User: What surface of the target does this minibinder cover?

The target, DNA-entry nuclease from Bacillales: MVLLGCAVVMWLRGDLPVYREADAAVTLVFPKERYPQTAAHIADAIAHGESPICTLDRDRAEEHRKASLKGVPVKSGYDRDEWPMAMCAEGGAGADIAYIKPADNRGAGSWIANQLENYPDGTRVRIVVK

The starting binder, 88 residues: GKLKVKEIKYDNEEAAKVLLENLEVFDVLLDTPDGKSEIFLAWIETEEGDEYNLKIKVIRKGNLLYLKIKMKDEKGKEYFFDVILEIQ

Predicted structure:
């Protein structure tokens, strides 16, 4: 049987990306009780294989958001939340999208941005929901 | 903690409408300590799918928040606001 695919070859050579707590310079504890809908989205996305790591990449956030939301319609009364976030190098095409009430989603996004304001792009941030 | 708009100064009525319809979702402004100044990044998406990025400088004095807001649309056009909010 042929076992070849990029992922399999990368795994055998040790190239497959592996998340570890030590790979993040910063851990950000996301407040589940304050933003429960966004918290649920983050947790669900990570459980289904999306990255719990955000490598800050703010200059490409607009590009990432356009790619991630392509083909995802606006739903009245909701925001389209992305995980990984548009501000992350891991974001963009293929991000998990959920419809979240605006107060939850916008509060969460602004809270995260404010917590990370003083870290330069390239900083690796692990997001933990508690 | 609810916020009430006491005053808003603007040069563009449609931009002001967008801001006012979405301002109460910015609960993070209340994280500003009394007597301190903070800068918050935020964003707004309208029902039509139009996006705006915001930079909000907050100065807190007691139950009042003094905001200087720059709001930028998708074409890069900037709108500026001075807002006073009262904490209820």
């Amino acid at each position: 049987m042929v076992l070849l695919g990029c992922a399999v070859v990368m795994w055998l050579r040790g190239d497959l990306p592996v998340y570890r707590e030590a790979d993040a310079a910063v851990t950000l504890v996301f407040p589940k009780e304050r933003y429960p809908q966004t918290a649920a989205h983050i947790a669900d996305a990570i459980a289904h294989g999306e990255s719990p790591i955000c490598t800050l990449d703010r200059d490409r956030a607009e590009e990432h958001r356009k790619a991630s939301l392509k083909g995802v319609p606006v739903k009245s009364g909701y925001d389209r939340d992305e995980w990984p976030m548009a501000m992350c190098a891991e974001g963009g095409a293929g991000a998990d999208i959920a419809y979240i009430k605006p107060a939850d989603n916008r509060g969460a996004g602004s809270w995260i941005a404010n917590q990370l304001e003083n870290y330069p792009d390239g900083t690796r941030v692990r997001i933990v929901v508690k | 903690g609810k916020l009430k708009v006491k005053e808003i100064k603007y040069d563009n009525e449609e931009a002001a409408k967008v801001l006012l319809e979405n301002l109460e979702v910015f609960d993070v402004l209340l994280d500003t300590p009394d007597g301190k100044s903070e800068i918050f990044l935020a964003w707004i998406e309208t029902e039509e799918g139009d996006e705006y990025n915001l930079k909000i400088k907050v100065i807190r004095k007691g139950n009042l928040l003094y905001l200087k807001i720059k709001m930028k649309d998708e074409k890069g056009k900037e709108y500026f606001f001075d807002v006073i909010l009262e904490i209820q």

Reply: It covers a target helix bearing Arg106, Ser110 and Asn114, a basic patch at Arg65 and Arg80, and loops around Arg34 and Ser76. Every structure and binding effect here is computed, not measured.

User: Tell me whether changing the binder's glutamate 38 to leucine and glutamate 45 to aspartate affects binding.

Reply: It seems to: predicted binding weakens sharply. In the parent, the best design so far, Glu45 forms salt bridges with target Arg65 and Arg80, while Glu38 has no steady contact. The variant cannot be placed reliably, and this trial cannot separate the edits.

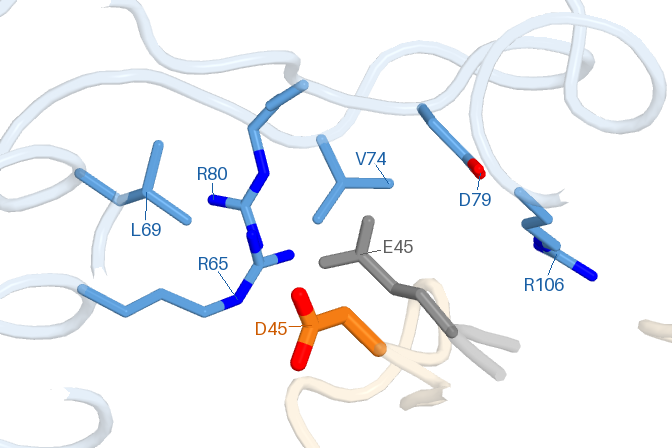
Glutamate 45 (gray) to aspartate (orange), overlaid on the parent's pose, with target residues including Arg65 and Arg80 in blue. Throughout, dashed lines are the polar contacts of just the one model drawn; the text follows the consensus of the predictions, so the two can differ.

User: Is binding lower or higher after threonine 32 to leucine and glutamate 38 to leucine?

Reply: Much lower, by prediction. Neither original residue touches the target consistently, and the variant's placement is uncertain, so contacts offer no explanation.

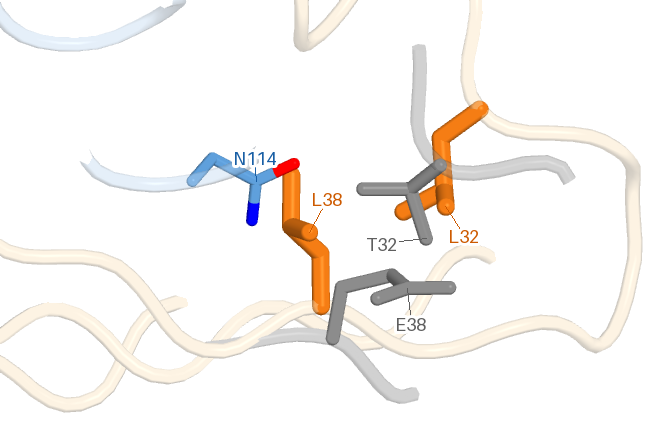
Threonine 32 to leucine and glutamate 38 to leucine, overlaid near target Asn114.

User: Does glutamate 38 to leucine alone make the binder stick better?

Reply: No, modelled binding is far worse, with no dependable pose. This edit could therefore account for both earlier losses, though the mechanism is unclear.

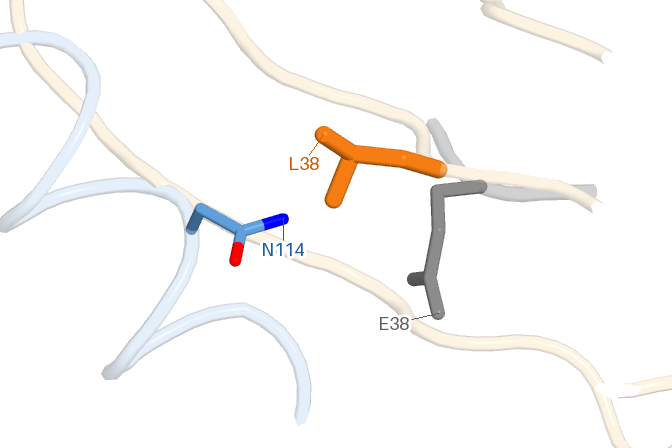
Glutamate 38 to leucine, overlaid near target Asn114.

User: Do phenylalanine 40 to asparagine and glutamate 45 to glutamine affect binding?

Reply: They seem to: predicted binding weakens. The edits remove a ring resting on target Asn114 and a charge paired with target Arg65 and Arg80. Either could matter, but the new contacts are uncertain.

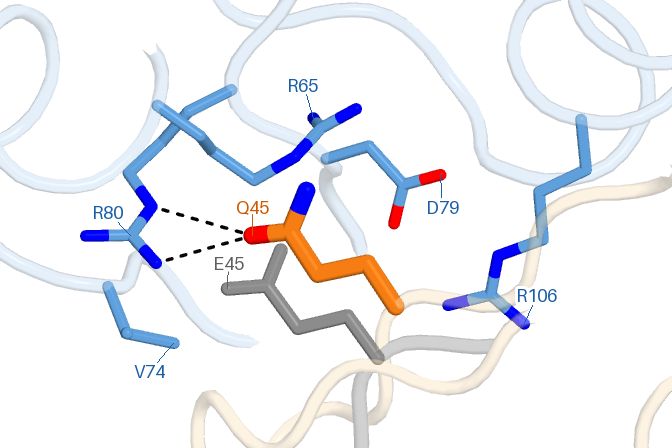
Glutamate 45 to glutamine, with target Arg65, Asp79 and Arg80.

User: Is binding lower or higher after lysine 55 to histidine?

Reply: Far lower, as computed. Binder Lys55 has no lasting target contact, and the variant finds no clear pose, leaving the loss unexplained.

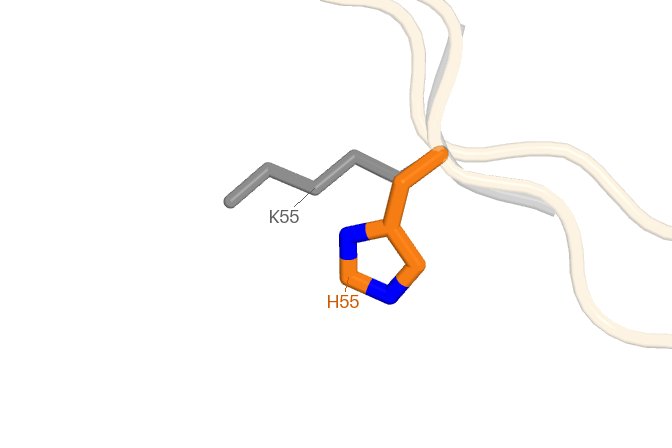
Lysine 55 to histidine, overlaid on the parent's pose, with no target residue nearby.

User: Does phenylalanine 40 to threonine improve binding?

Reply: No, expected binding falls steeply, and the pose becomes doubtful. The small, polar threonine probably cannot replace the ring's broad contact with target Asn114.

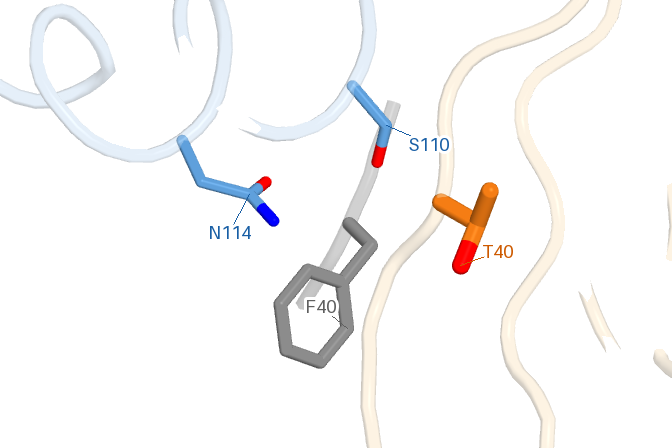
Phenylalanine 40 to threonine, with target Ser110 and Asn114.

User: Tell me whether asparagine 22 to aspartate affects binding.

Reply: Apparently so: predicted binding weakens greatly. Asn22, in the binder's first helix, hydrogen-bonds to target Arg106. An acid might seem a natural partner for arginine, but no trustworthy pose emerges to support that pairing.

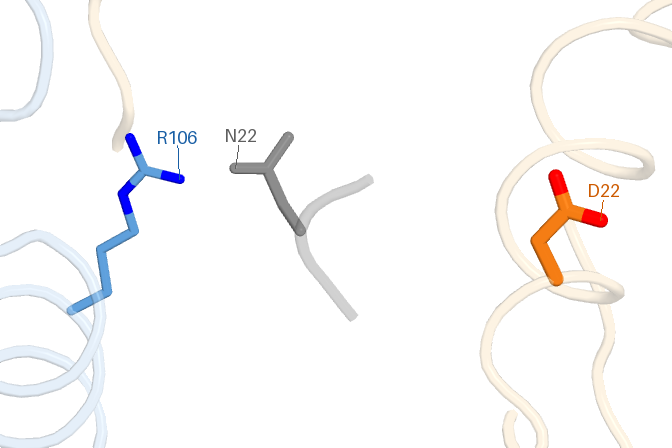
Asparagine 22 to aspartate, overlaid beside target Arg106.

User: Is binding lower or higher after isoleucine 44 to valine, glutamate 45 to isoleucine, glutamate 47 to alanine and glutamate 51 to arginine?

Reply: Much lower in the prediction, with placement unresolved. Between them, the parent's three glutamates engage target Arg65, Arg80, Ser76 and Gly77. Removing them and adding a positive charge plausibly spoils the match to this basic patch, though no single edit can be blamed.

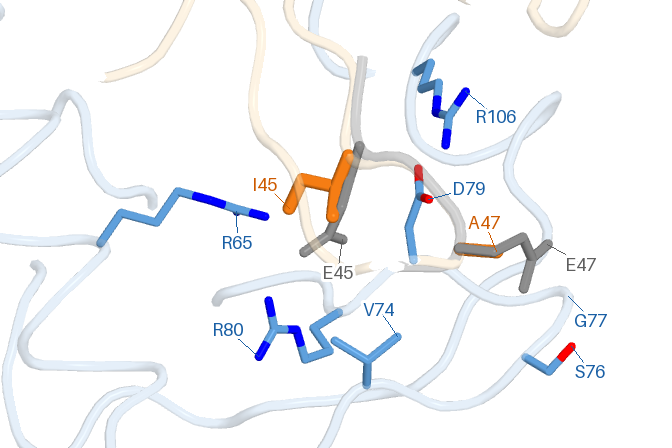
Glutamate 45 to isoleucine and glutamate 47 to alanine, overlaid near target Arg65, Ser76 and Arg80.

User: Does asparagine 53 to serine make the binder stick better?

Reply: Yes, predicted binding improves, and this becomes the parent. Neither side chain at this third-strand position holds a target contact, but nearby binder Glu51 gains a salt bridge to target Arg80, suggesting an indirect benefit.

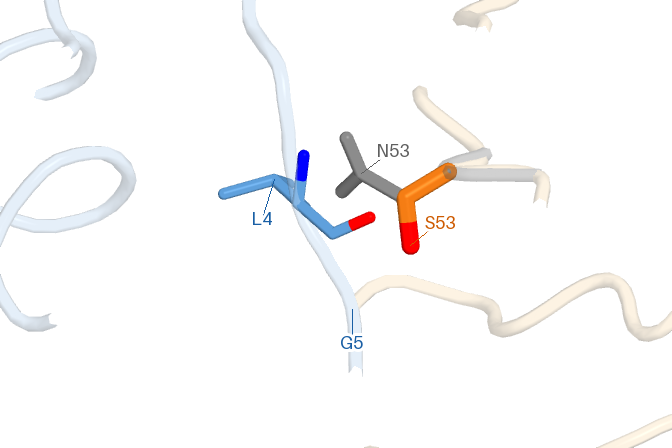
Asparagine 53 to serine, with the old binder overlaid on the new pose and target Leu4 and Gly5 drawn.

User: Do valine 25 to threonine, valine 28 to glycine, glutamate 45 to aspartate and glutamate 47 to aspartate affect binding?

Reply: They seem to: modelled binding improves, and all four carry forward. Binder Thr25 keeps valine's packing against target Arg106 and adds a hydrogen bond to it, plus a backbone bond to Gly107. Binder Gly28 trades valine's packing for backbone hydrogen bonds to target Ser110 and Asn114, perhaps because it can approach more closely.

The shorter binder Asp45 retains both salt bridges and adds a hydrogen bond to target Arg80's backbone and packing against Val74 and Asp79. Binder Asp47 keeps target Gly77 but releases Ser76. The pose shifts: binder Phe26 settles against the target helix, while Phe40 and Leu41 lose contacts there. The gain belongs to the set.

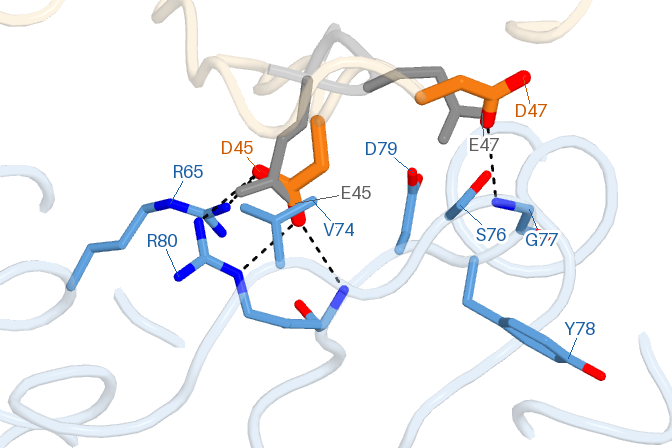
Glutamate 45 to aspartate and glutamate 47 to aspartate, with target Arg65, Val74, Gly77 and Arg80.

User: Is binding lower or higher after phenylalanine 81 to isoleucine?

Reply: Lower, by prediction. Neither residue, in the binder's fifth strand, steadily meets the target, so any effect may pass through the binder's own fold.

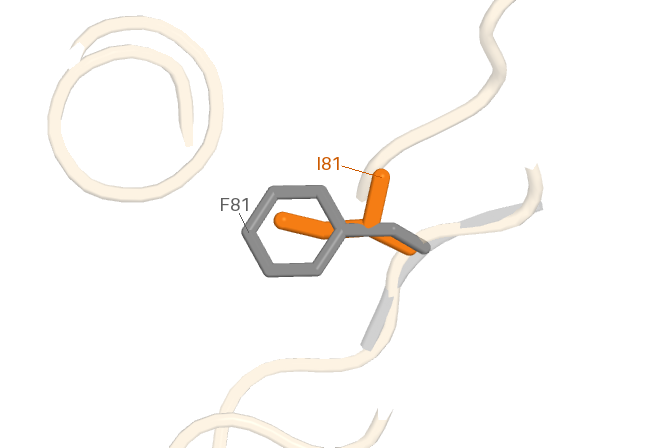
Phenylalanine 81 to isoleucine, with no target residue nearby.

User: Do asparagine 22 to methionine, leucine 29 to alanine, glutamate 38 to alanine and lysine 72 to glutamate improve binding?

Reply: No, computed binding is much worse. Binder Met22 loses the hydrogen bond to target Arg106, and Ala38 only grazes target Asn114 and Glu117, where the parent's Glu38 now rests. Binder position 29 makes little contact either way. Binder Glu72 replaces a salt bridge to target Glu62 with like charges. Any of these could contribute.

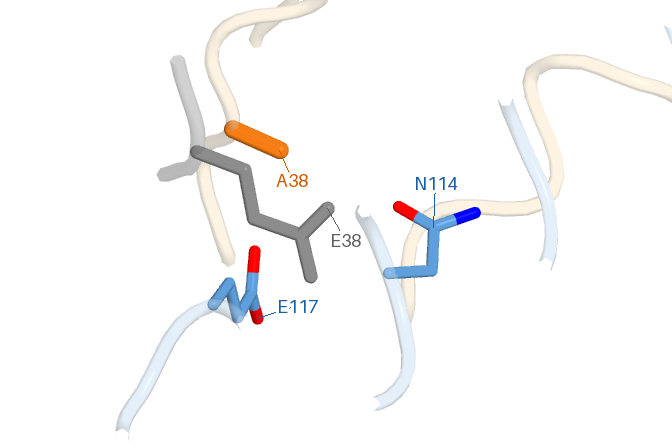
Glutamate 38 to alanine, with target Asn114 and Glu117.

User: Tell me whether threonine 32 to leucine alone affects binding.

Reply: It seems to: predicted binding drops sharply. In this parent, loop residue Thr32 hydrogen-bonds to target Asn114. Leucine's side chain cannot, which may explain the loss, although its placement is uncertain.

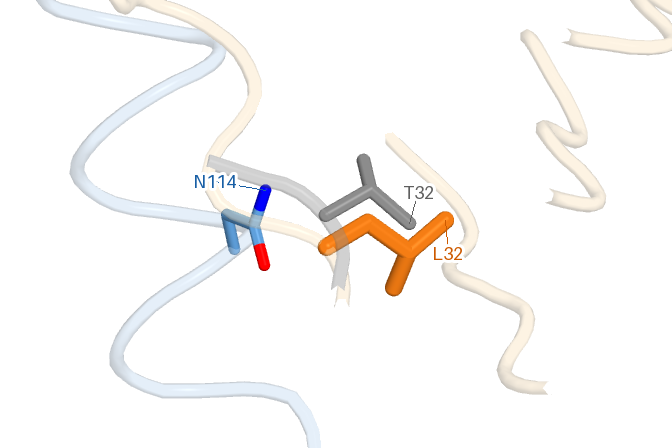
Threonine 32 to leucine, overlaid beside target Asn114.

User: Is binding lower or higher after glycine 49 to tryptophan?

Reply: Far lower, as modelled, without a reliable pose. Binder Gly49 just brushes target Val74, and there may be no room for a bulky ring.

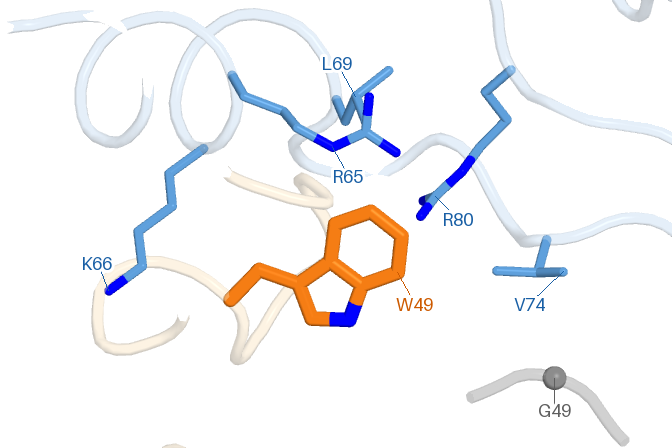
Glycine 49 to tryptophan, overlaid near target Arg65, Leu69 and Val74.

User: On this parent, do threonine 32 to leucine and glutamate 38 to leucine make the binder stick better?

Reply: Yes, predicted binding improves greatly, and both are kept. Binder Leu32 exchanges its hydrogen bond for packing against target Asn114. Binder Leu38 lies across target Ala113, Asn114 and Glu117, probably relieving repulsion between the two glutamates. Binder Leu29 and Asp47 gain contacts with target Ser110 and Ser76 respectively, while binder Lys36 loses its bond to target Asn118.

The same pair fares badly on the starting design, where neither position engages the target. The intervening pose shift may be what makes it useful.

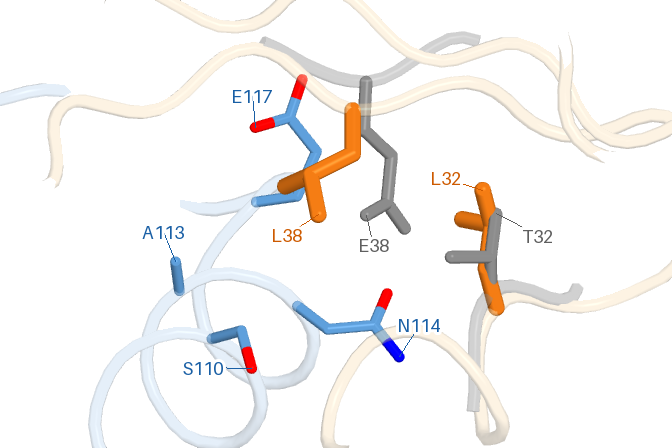
Threonine 32 to leucine and glutamate 38 to leucine, with target Ala113, Asn114 and Glu117.

User: Do glycine 28 to asparagine and aspartate 47 to glutamate affect binding?

Reply: They appear to: expected binding weakens greatly. Binder Asn28 gains packing against target Ser110 and Trp111, but neighboring Phe26 and Asp27 lose backbone bonds to target Ser110 and Arg34, suggesting crowding. Binder Glu47 bonds to target Ser76 but loses Gly77. Neither edit is isolated.

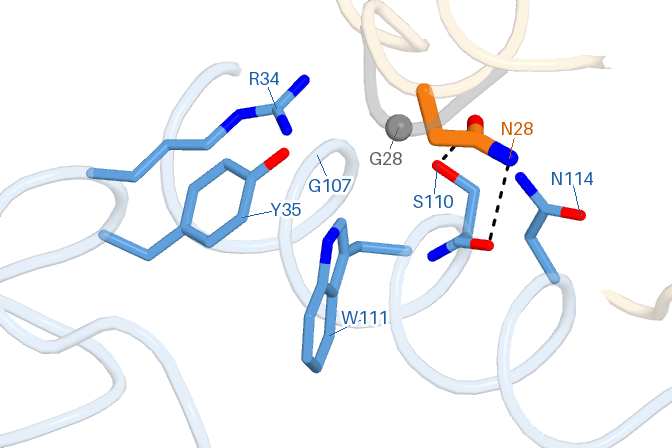
Glycine 28 to asparagine, with target Arg34, Ser110 and Trp111.

User: Which design is best overall, and what does this target want?

Reply: The one carrying Thr25, Gly28, Leu32, Leu38, Asp45, Asp47 and Ser53, predicted to bind far better than the start.

Its sequence: GKLKVKEIKYDNEEAAKVLLENLETFDGLLDLPDGKSLIFLAWIDTDEGDEYSLKIKVIRKGNLLYLKIKMKDEKGKEYFFDVILEIQ

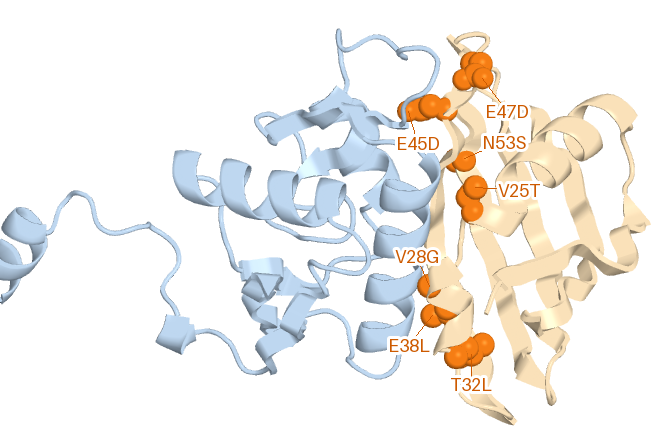
The final complex, target pale blue and binder pale orange, with changed side chains as orange spheres.

The predictions favor complementary charges: acids at binder positions 45 and 51 facing target Arg65 and Arg80, Asp31 facing target Arg34, and Lys72 facing target Glu62. Binder Trp43 adds aromatic packing near that glutamate, and Asp47 holds the target's Ser76–Gly77 loop.

Along the target helix, they favor neutral hydrogen-bonding side chains at binder positions 22 and 25, glycine at 28, phenylalanine at 40 and, in the shifted pose, leucines at 32 and 38 together.

They argue against stripping the binder's acidic cluster, aspartate at 22, bulk at 49, and leucine at 32 alone. Binder Lys55 and Phe81 also deserve caution, since edits there lower predicted binding despite their lack of steady target contacts.